# Side chains at the interface of a minibinder and an HD/PDEase domain

The target is an HD/PDEase domain-containing protein from Candidatus Woesearchaeota.

Target sequence: MIPSREQCLRVLDEMPENVKQHCFAVEAIAVREAERLGADVKLCSRAALLHDCRRLSPEHADVAADLVAAKCWPELATAIRRHPLHCILTDPPHTMEERIVFYADKRVIGSKEVSLDERLSDIVERYGKDPQSKKTLLAAAQKARELEEQLRANSGSLQSRLPPQERTKENIHSQD

Starting binder, 80 residues: MKDDRERMLEALKNLDTEEMFKVFRDIYDNSEFGDEKISDEELRKFFKKDLLDTLEHFKKYLTEKEYKEAKKKVLEELKK

Co-folded model of the target and the binder:
Amino acid sequence: MIPSREQCLRVLDEMPENVKQHCFAVEAIAVREAERLGADVKLCSRAALLHDCRRLSPEHADVAADLVAAKCWPELATAIRRHPLHCILTDPPHTMEERIVFYADKRVIGSKEVSLDERLSDIVERYGKDPQSKKTLLAAAQKARELEEQLRANSGSLQSRLPPQERTKENIHSQD
Amino acid sequence: MKDDRERMLEALKNLDTEEMFKVFRDIYDNSEFGDEKISDEELRKFFKKDLLDTLEHFKKYLTEKEYKEAKKKVLEELKK
Repeated sequence: MIPSREQCLRVLDEMPENVKQHCFAVEAIAVREAERLGADVKLCSRAALLHDCRRLSPEHADVAADLVAAKCWPELATAIRRHPLHCILTDPPHTMEERIVFYADKRVIGSKEVSLDERLSDIVERYGKDPQSKKTLLAAAQKARELEEQLRANSGSLQSRLPPQERTKENIHSQD
Repeated sequence: MKDDRERMLEALKNLDTEEMFKVFRDIYDNSEFGDEKISDEELRKFFKKDLLDTLEHFKKYLTEKEYKEAKKKVLEELKK
């Protein structure tokens, strides 16, 4: 079961406005990529909206994933849990929808769409203060660049030329 | 090896909402959102909601009595 966009917005109303605007920017990119790649547009939209709903908590991805699962939206939980950069080393996004949400989040700083390299540099600078954290983040950043290349290669693949699958027929702006 | 129930009970035993708020503030200030200033008064509103939602999430690991006592303790600590 996937929440309506309105249900996601009610959850986001509990966050500071700038975090909420970040989630909107990530959703816009996730929807664009899901449409381009023939992925589940609704799943990508809702996971992107909720990925940072506990952004200021320690271990925010796990807490947000657990909250979403507890609300009976378990299909979003894995995409949310796997979205942090470091997860690409140990518990990487593997479904197309999970990869899209991970990538979309790495194309935004605050509420502004940026290049992947710009986002990765910002993450390393903010969170790579000690040598071990920096080494881990740089390794994860390289894997994220590989992910971007894989997603771009798929834009010219047979999958991107196929008709949208049934799960992508639904209007992402409709309310349930 | 600690399970989620043991971790929750230990956290409630050592509850320090002021230290937890300092962590919450630090996460905000060091994030990409920290360039936009927010007062402690405003941030505490989000902190209180976040803490209560966290407790609600762990409710399944607690007896009804334990949950009521934990919620009371959390609310009392938040008034300080």

The site spans several target helices and loops. It includes the stretch from Asp13 to His22, a loop from Arg54 to Glu59 with the helix that follows, and a region containing Ile109, Gly110, Arg119 and Arg126.

All structures and outcomes here are computed predictions, untested by experiment. Each variant mutates the template, meaning the best binder so far, and is compared with it.

## 1. Glu32→Gln + Phe46→Lys + Asp50→Glu

This combination is predicted to weaken binding greatly. In the template, the binder's loop residue Glu32 forms a salt bridge with target Arg119. On binder helix 3, Phe46 rests against target Glu14, Met15 and Pro16, and Asp50 pairs with target Arg54. The variant has no reliable bound structure, and the loss cannot be assigned to any one mutation.

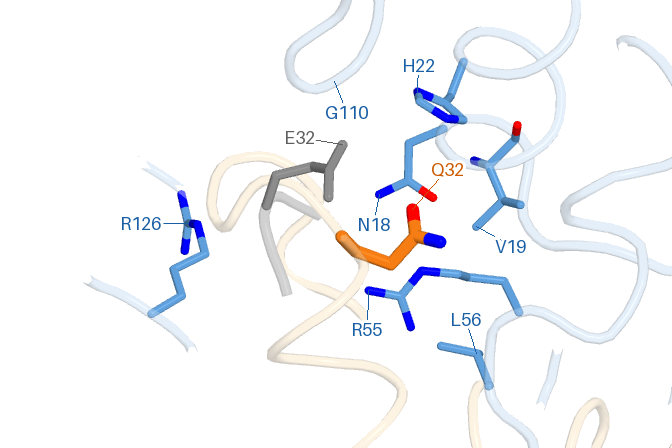
Glu32→Gln overlaid on the template's pose near target Gly110 and Arg126, with the old side chain gray, the new one orange and target residues blue. These views use one predicted model apiece and draw its polar contacts as dashes; the text goes by what most predictions agree on, which may be fewer bonds.

## 2. Phe33→Thr

With Phe33→Thr, the binder is expected to grip the target far less well. The ring of this loop residue lies against target Asn18, Val19 and His22. With threonine, no dependable pose emerges, probably because so small a side chain cannot cover that surface.

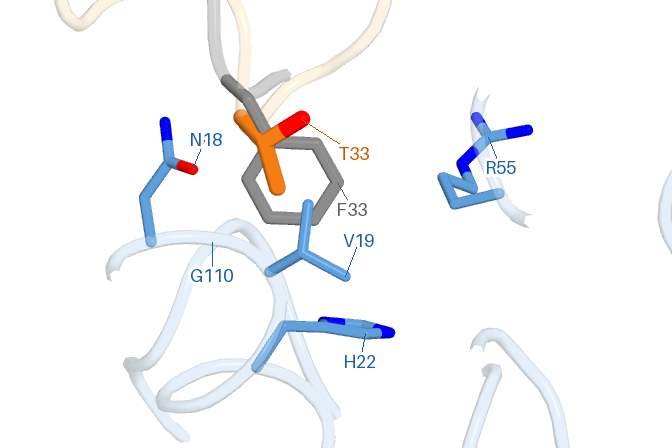
Phe33→Thr beside target Asn18, Val19 and His22.

## 3. Glu32→Leu

Installing Glu32→Leu gives a much inferior binder in the prediction. Besides pairing with target Arg119, glutamate touches Ile109 and hydrogen-bonds to the Gly110 backbone. Leucine offers neither charge nor hydrogen bonding, which may explain why the variant cannot be placed with confidence.

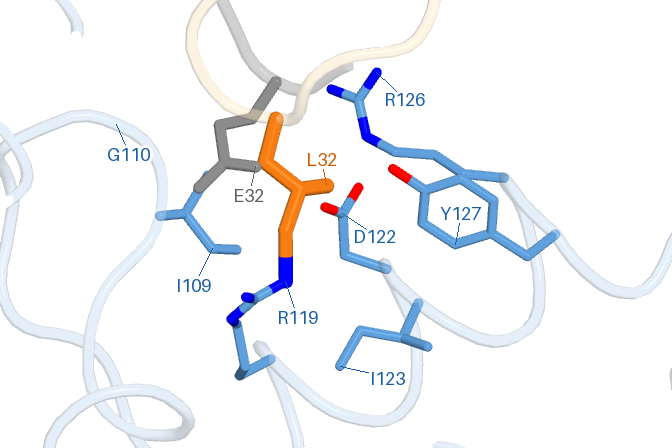
Glu32→Leu with target Ile109, Gly110 and Arg119.

## 4. Tyr28→Val

Tyr28→Val appears strongly unfavorable to modelled binding. From binder helix 2, tyrosine hydrogen-bonds to target Asn18 while leaning on Leu56. Valine lacks both the hydroxyl and the reach, a plausible reason why no convincing complex forms.

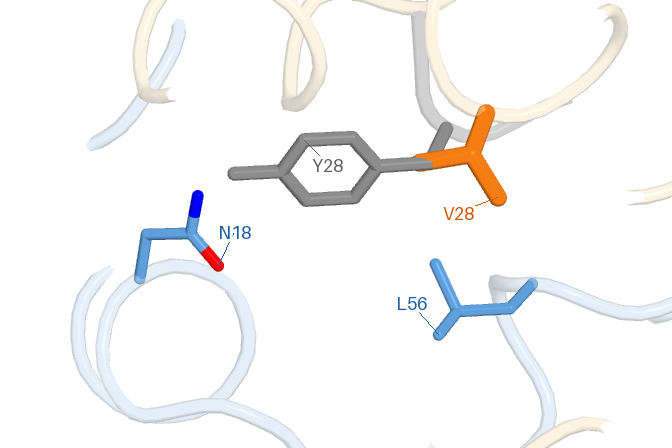
Tyr28→Val with target Asn18 and Leu56.

## 5. Glu32→Asp + Asp50→His + His57→Val

The binder carrying these mutations is predicted to fall far short of the template. They shorten the acid facing target Arg119, remove the charge paired with target Arg54, and replace a helix 3 histidine touching target Asp66. The pose becomes uncertain, and any of these changes could be responsible.

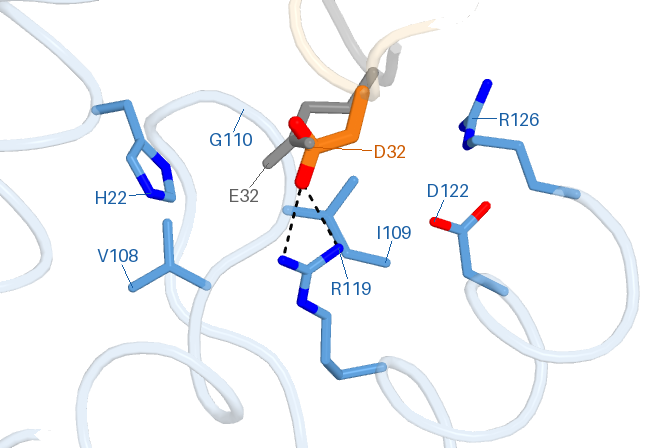
Glu32→Asp near target Ile109, Gly110 and Arg119.

## 6. Glu36→Asp

Against the template, Glu36→Asp is computed to be about equivalent. Both acids hydrogen-bond from the binder's loop to target Asn18, so this contact apparently tolerates a shorter side chain.

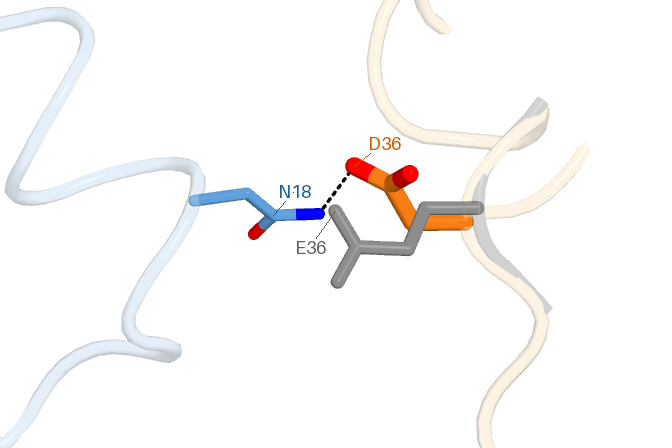
Glu36→Asp beside target Asn18.

## 7. Glu32→Asp

Glu32→Asp alone sharply weakens predicted binding, leaving no trustworthy pose. Aspartate keeps the charge but is one methylene shorter, which suggests that reaching target Gly110 and Arg119 matters. This mutation would suffice to explain variant 5.

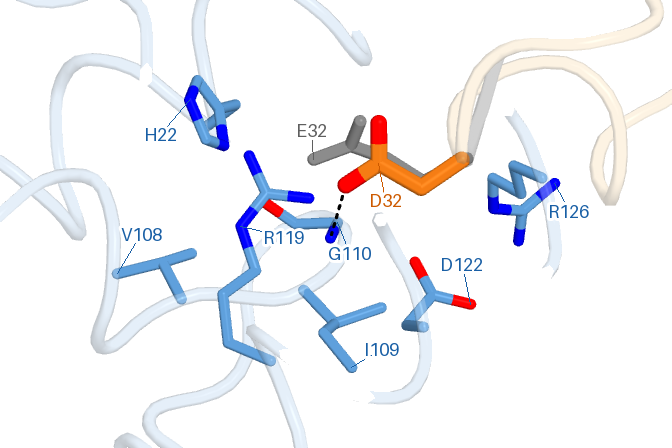
Glu32→Asp with target Gly110, Arg119 and Asp122.

## 8. Ile27→Leu

With Ile27→Leu, the binder is predicted to hold the target less well. Isoleucine on helix 2 sits against target Leu56 and Pro58, whereas leucine only grazes them. The two are equally large and both nonpolar, so branching probably decides the fit.

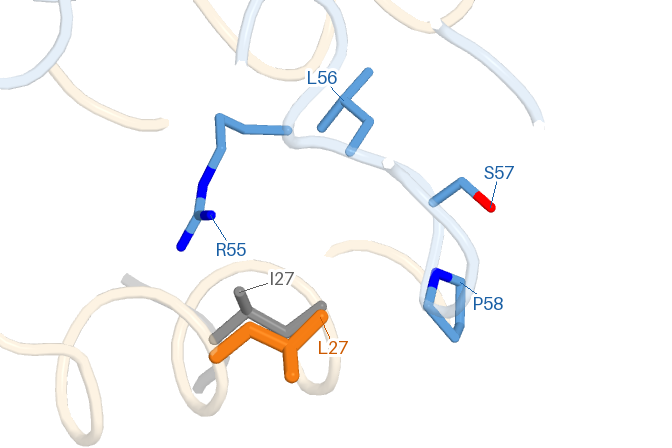
Ile27→Leu against target Leu56 and Pro58.

## 9. Asp4→Phe

With Asp4→Phe installed, the binder is expected to be far superior. Aspartate on helix 1 has no lasting contact with the target, while phenylalanine settles against target Pro58. Binder Met8 also reaches that proline, and binder Arg5 gains a salt bridge with target Glu59. Aromatic rings pair well with proline, and this one may help bring helix 1 into the interface. This variant becomes the template.

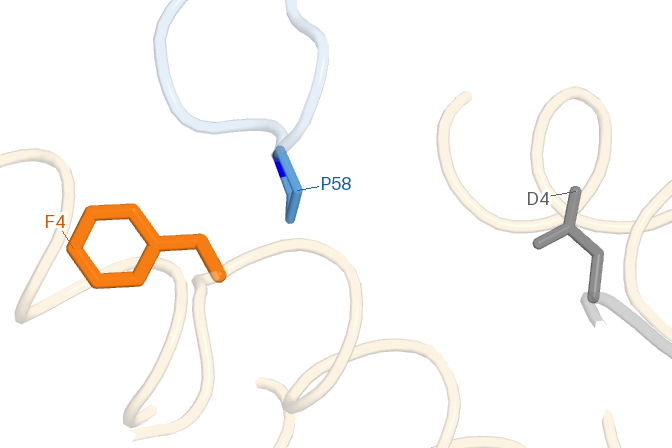
Asp4→Phe near target Pro58, with the earlier binder overlaid on the new pose.

## 10. Phe24→Ile + Phe46→Tyr + Asp50→His

Together, these mutations seem inconsequential for predicted binding. Ile24, on helix 2, still touches target Leu56, and Tyr46 still covers target Glu14, Met15 and Pro16. In this template Asp50 has no salt bridge to lose. Histidine keeps its hydrogen bond to the target Leu56 backbone, trades the one to Ser57 for packing, and reaches Met15. Binder Leu43 loses target Leu56. The small gains and losses may cancel, and the template stays.

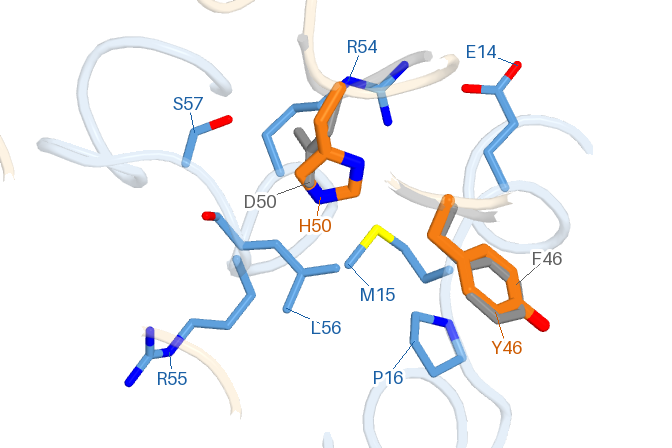
Asp50→His and Phe46→Tyr with target Met15, Pro16, Arg54 and Leu56.

## 11. Phe46→Ile + Asp50→Asn + His57→Tyr

This variant is predicted to outperform the template. Ile46 retains only target Pro16, and Asn50 only target Arg54. Tyr57 gives up histidine's hydrogen bonds to target Glu59 and Asp66 and lies against Glu59, Asp62 and Val63. Binder Phe24 gains target Ser57, but Phe4 slips off Pro58, and binder Arg5 and Tyr61 lose their polar links to Glu59.

With so much lost, the contacts do not explain the gain, and no mutation can take the credit alone. All three pass into the new template.

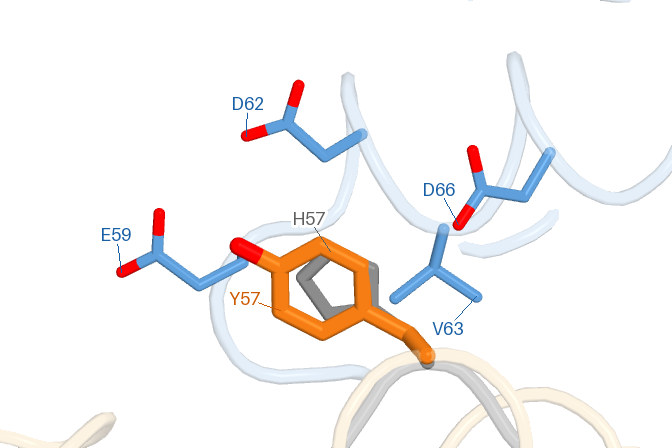
His57→Tyr with target Glu59, Asp62, Val63 and Asp66.

## 12. Phe4→Leu + Phe24→Met + Ile46→Gln

Relative to the template, this set is computed to bind worse. Leu4, like the phenylalanine it replaces, hardly meets target Pro58. Met24 keeps target Leu56 but loses Ser57, and Gln46 spreads from target Pro16 onto Met15 and Leu56. Losing aromatic bulk or putting an amide against nonpolar residues could be costly, but the effects cannot be separated.

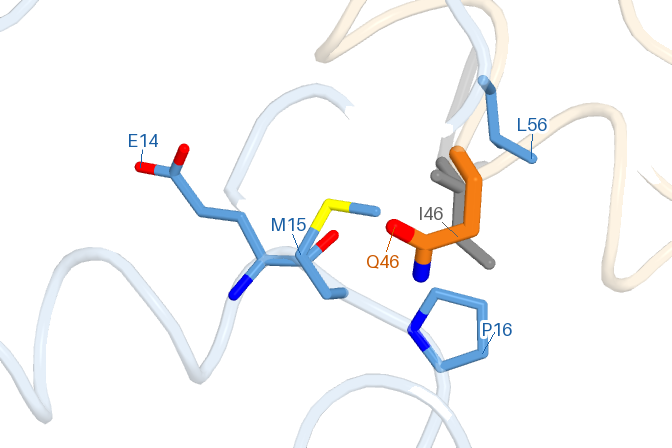
Ile46→Gln with target Met15, Pro16 and Leu56.

## 13. Phe24→Gln + Glu32→Asp + Phe33→Leu

These mutations weaken modelled binding. Gln24 loses target Ser57. Asp32 loses target Gly110 and Arg119 and sits near Asp122, a like charge. Leu33 keeps target Val19 but gives up Asn18, His22 and Arg55. Binder Phe4 regains target Pro58, evidently without compensating. The loop changes echo variants 2 and 7, though their shares of the loss are unknown.

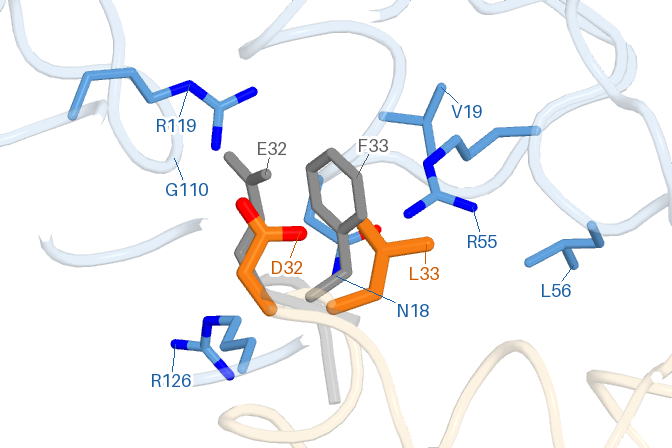
Phe33→Leu and Glu32→Asp with target Asn18, Val19, Gly110 and Arg119.

## 14. Asn30→Arg + Glu36→Tyr + Asp53→Ala

With these mutations, the binder's predicted grip is about the same. Arg30, on helix 2, rests on target Tyr127, which asparagine only brushes. Position 36 has little contact with target Asn18 before or after. Ala53, on helix 3, still touches target Arg54 but cannot form aspartate's salt bridge. That bridge may be dispensable, or the new contact may offset its loss. The template is kept.

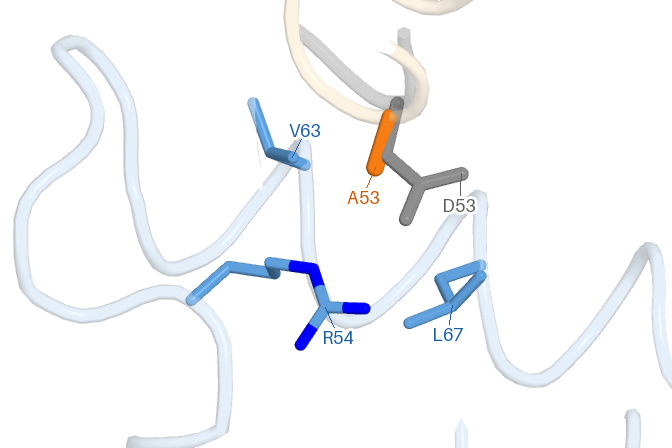
Asp53→Ala near target Arg54, Val63 and Leu67.

## 15. Leu43→Gln

Installing Leu43→Gln is expected to give a roughly equivalent binder. Leucine on helix 3 touches target Leu56, while glutamine finds no consistent partner. Binder Phe24 gains target Pro58, and binder Glu36 gains target Asn18. Leu43's contact therefore seems replaceable, and the template stands.

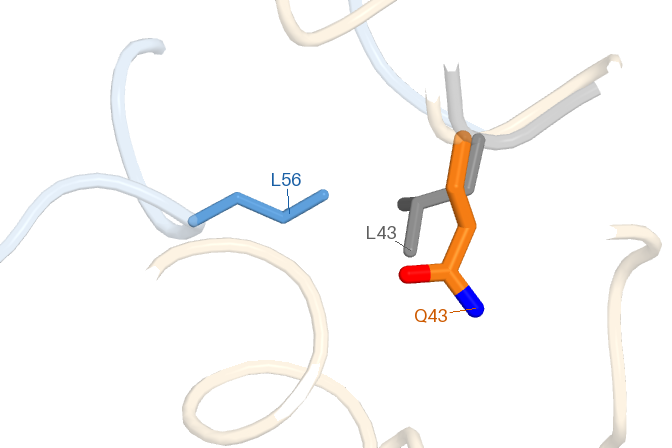
Leu43→Gln near target Leu56.

## 16. Glu32→Gln + Phe33→Tyr + Ile46→Ser

This combination appears to make little difference to predicted binding. Gln32, as long as glutamate, keeps the hydrogen bond to target Gly110 but loses the Arg119 salt bridge. Tyr33 preserves the ring's contacts and adds a hydrogen bond to target Asp52. Ser46 still touches target Pro16 and hydrogen-bonds to the Glu14 backbone. Binder Phe4 and Thr54 also gain packing against target Pro58 and Ser57, respectively. These additions may balance the lost charge, and the template is unchanged.

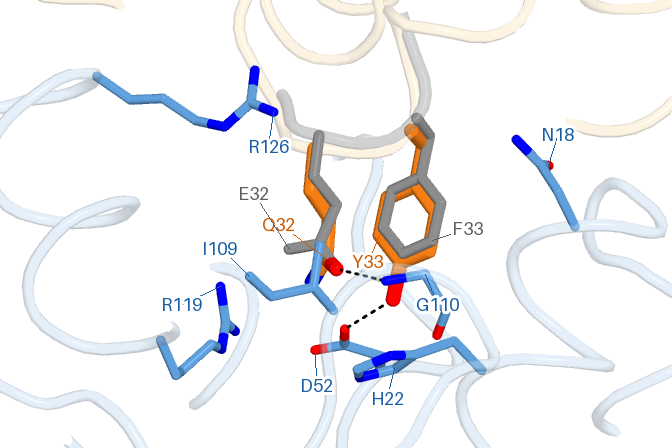
Phe33→Tyr and Glu32→Gln with target His22, Asp52, Gly110 and Arg119.

## The resulting binder

The best design is variant 11, carrying Asp4→Phe + Phe46→Ile + Asp50→Asn + His57→Tyr. It has a confidently modelled interface and is predicted to bind far better than the starting design.

Final sequence: MKDFRERMLEALKNLDTEEMFKVFRDIYDNSEFGDEKISDEELRKIFKKNLLDTLEYFKKYLTEKEYKEAKKKVLEELKK

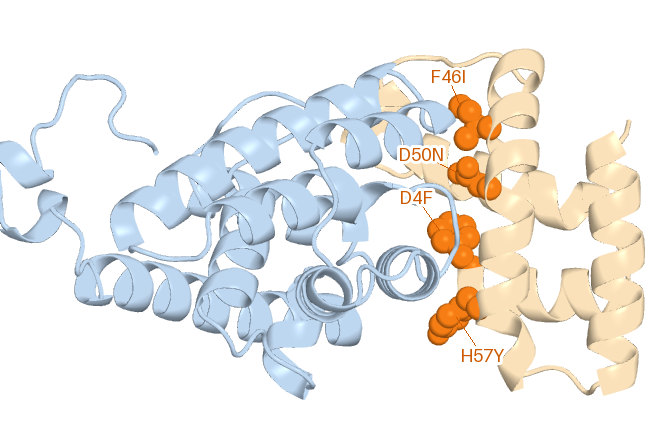
The final complex, with the target pale blue, the binder pale orange and the side chains that differ from the start as orange spheres.

## What this target wants

The predictions favor nonpolar cover for target Leu56 and Pro58, with isoleucine at binder position 27, and a tyrosine at 28 that bridges target Leu56 and Asn18. Phenylalanine is favored over aspartate at position 4, although its own contact with Pro58 comes and goes.

In the binder's loop, they favor an aromatic ring at 33 against target Asn18, Val19 and His22. Position 32 suits a polar side chain long enough to reach target Gly110. Glutamate also pairs with Arg119, while glutamine is tolerated in one combination.

On helix 3, Ile46, Asn50 and Tyr57 are favored as a set. Positions 36 and 43 accept some change with little predicted effect. The substitutions to avoid are leucine at 27, valine at 28, aspartate or leucine at 32, and a small side chain such as threonine at 33.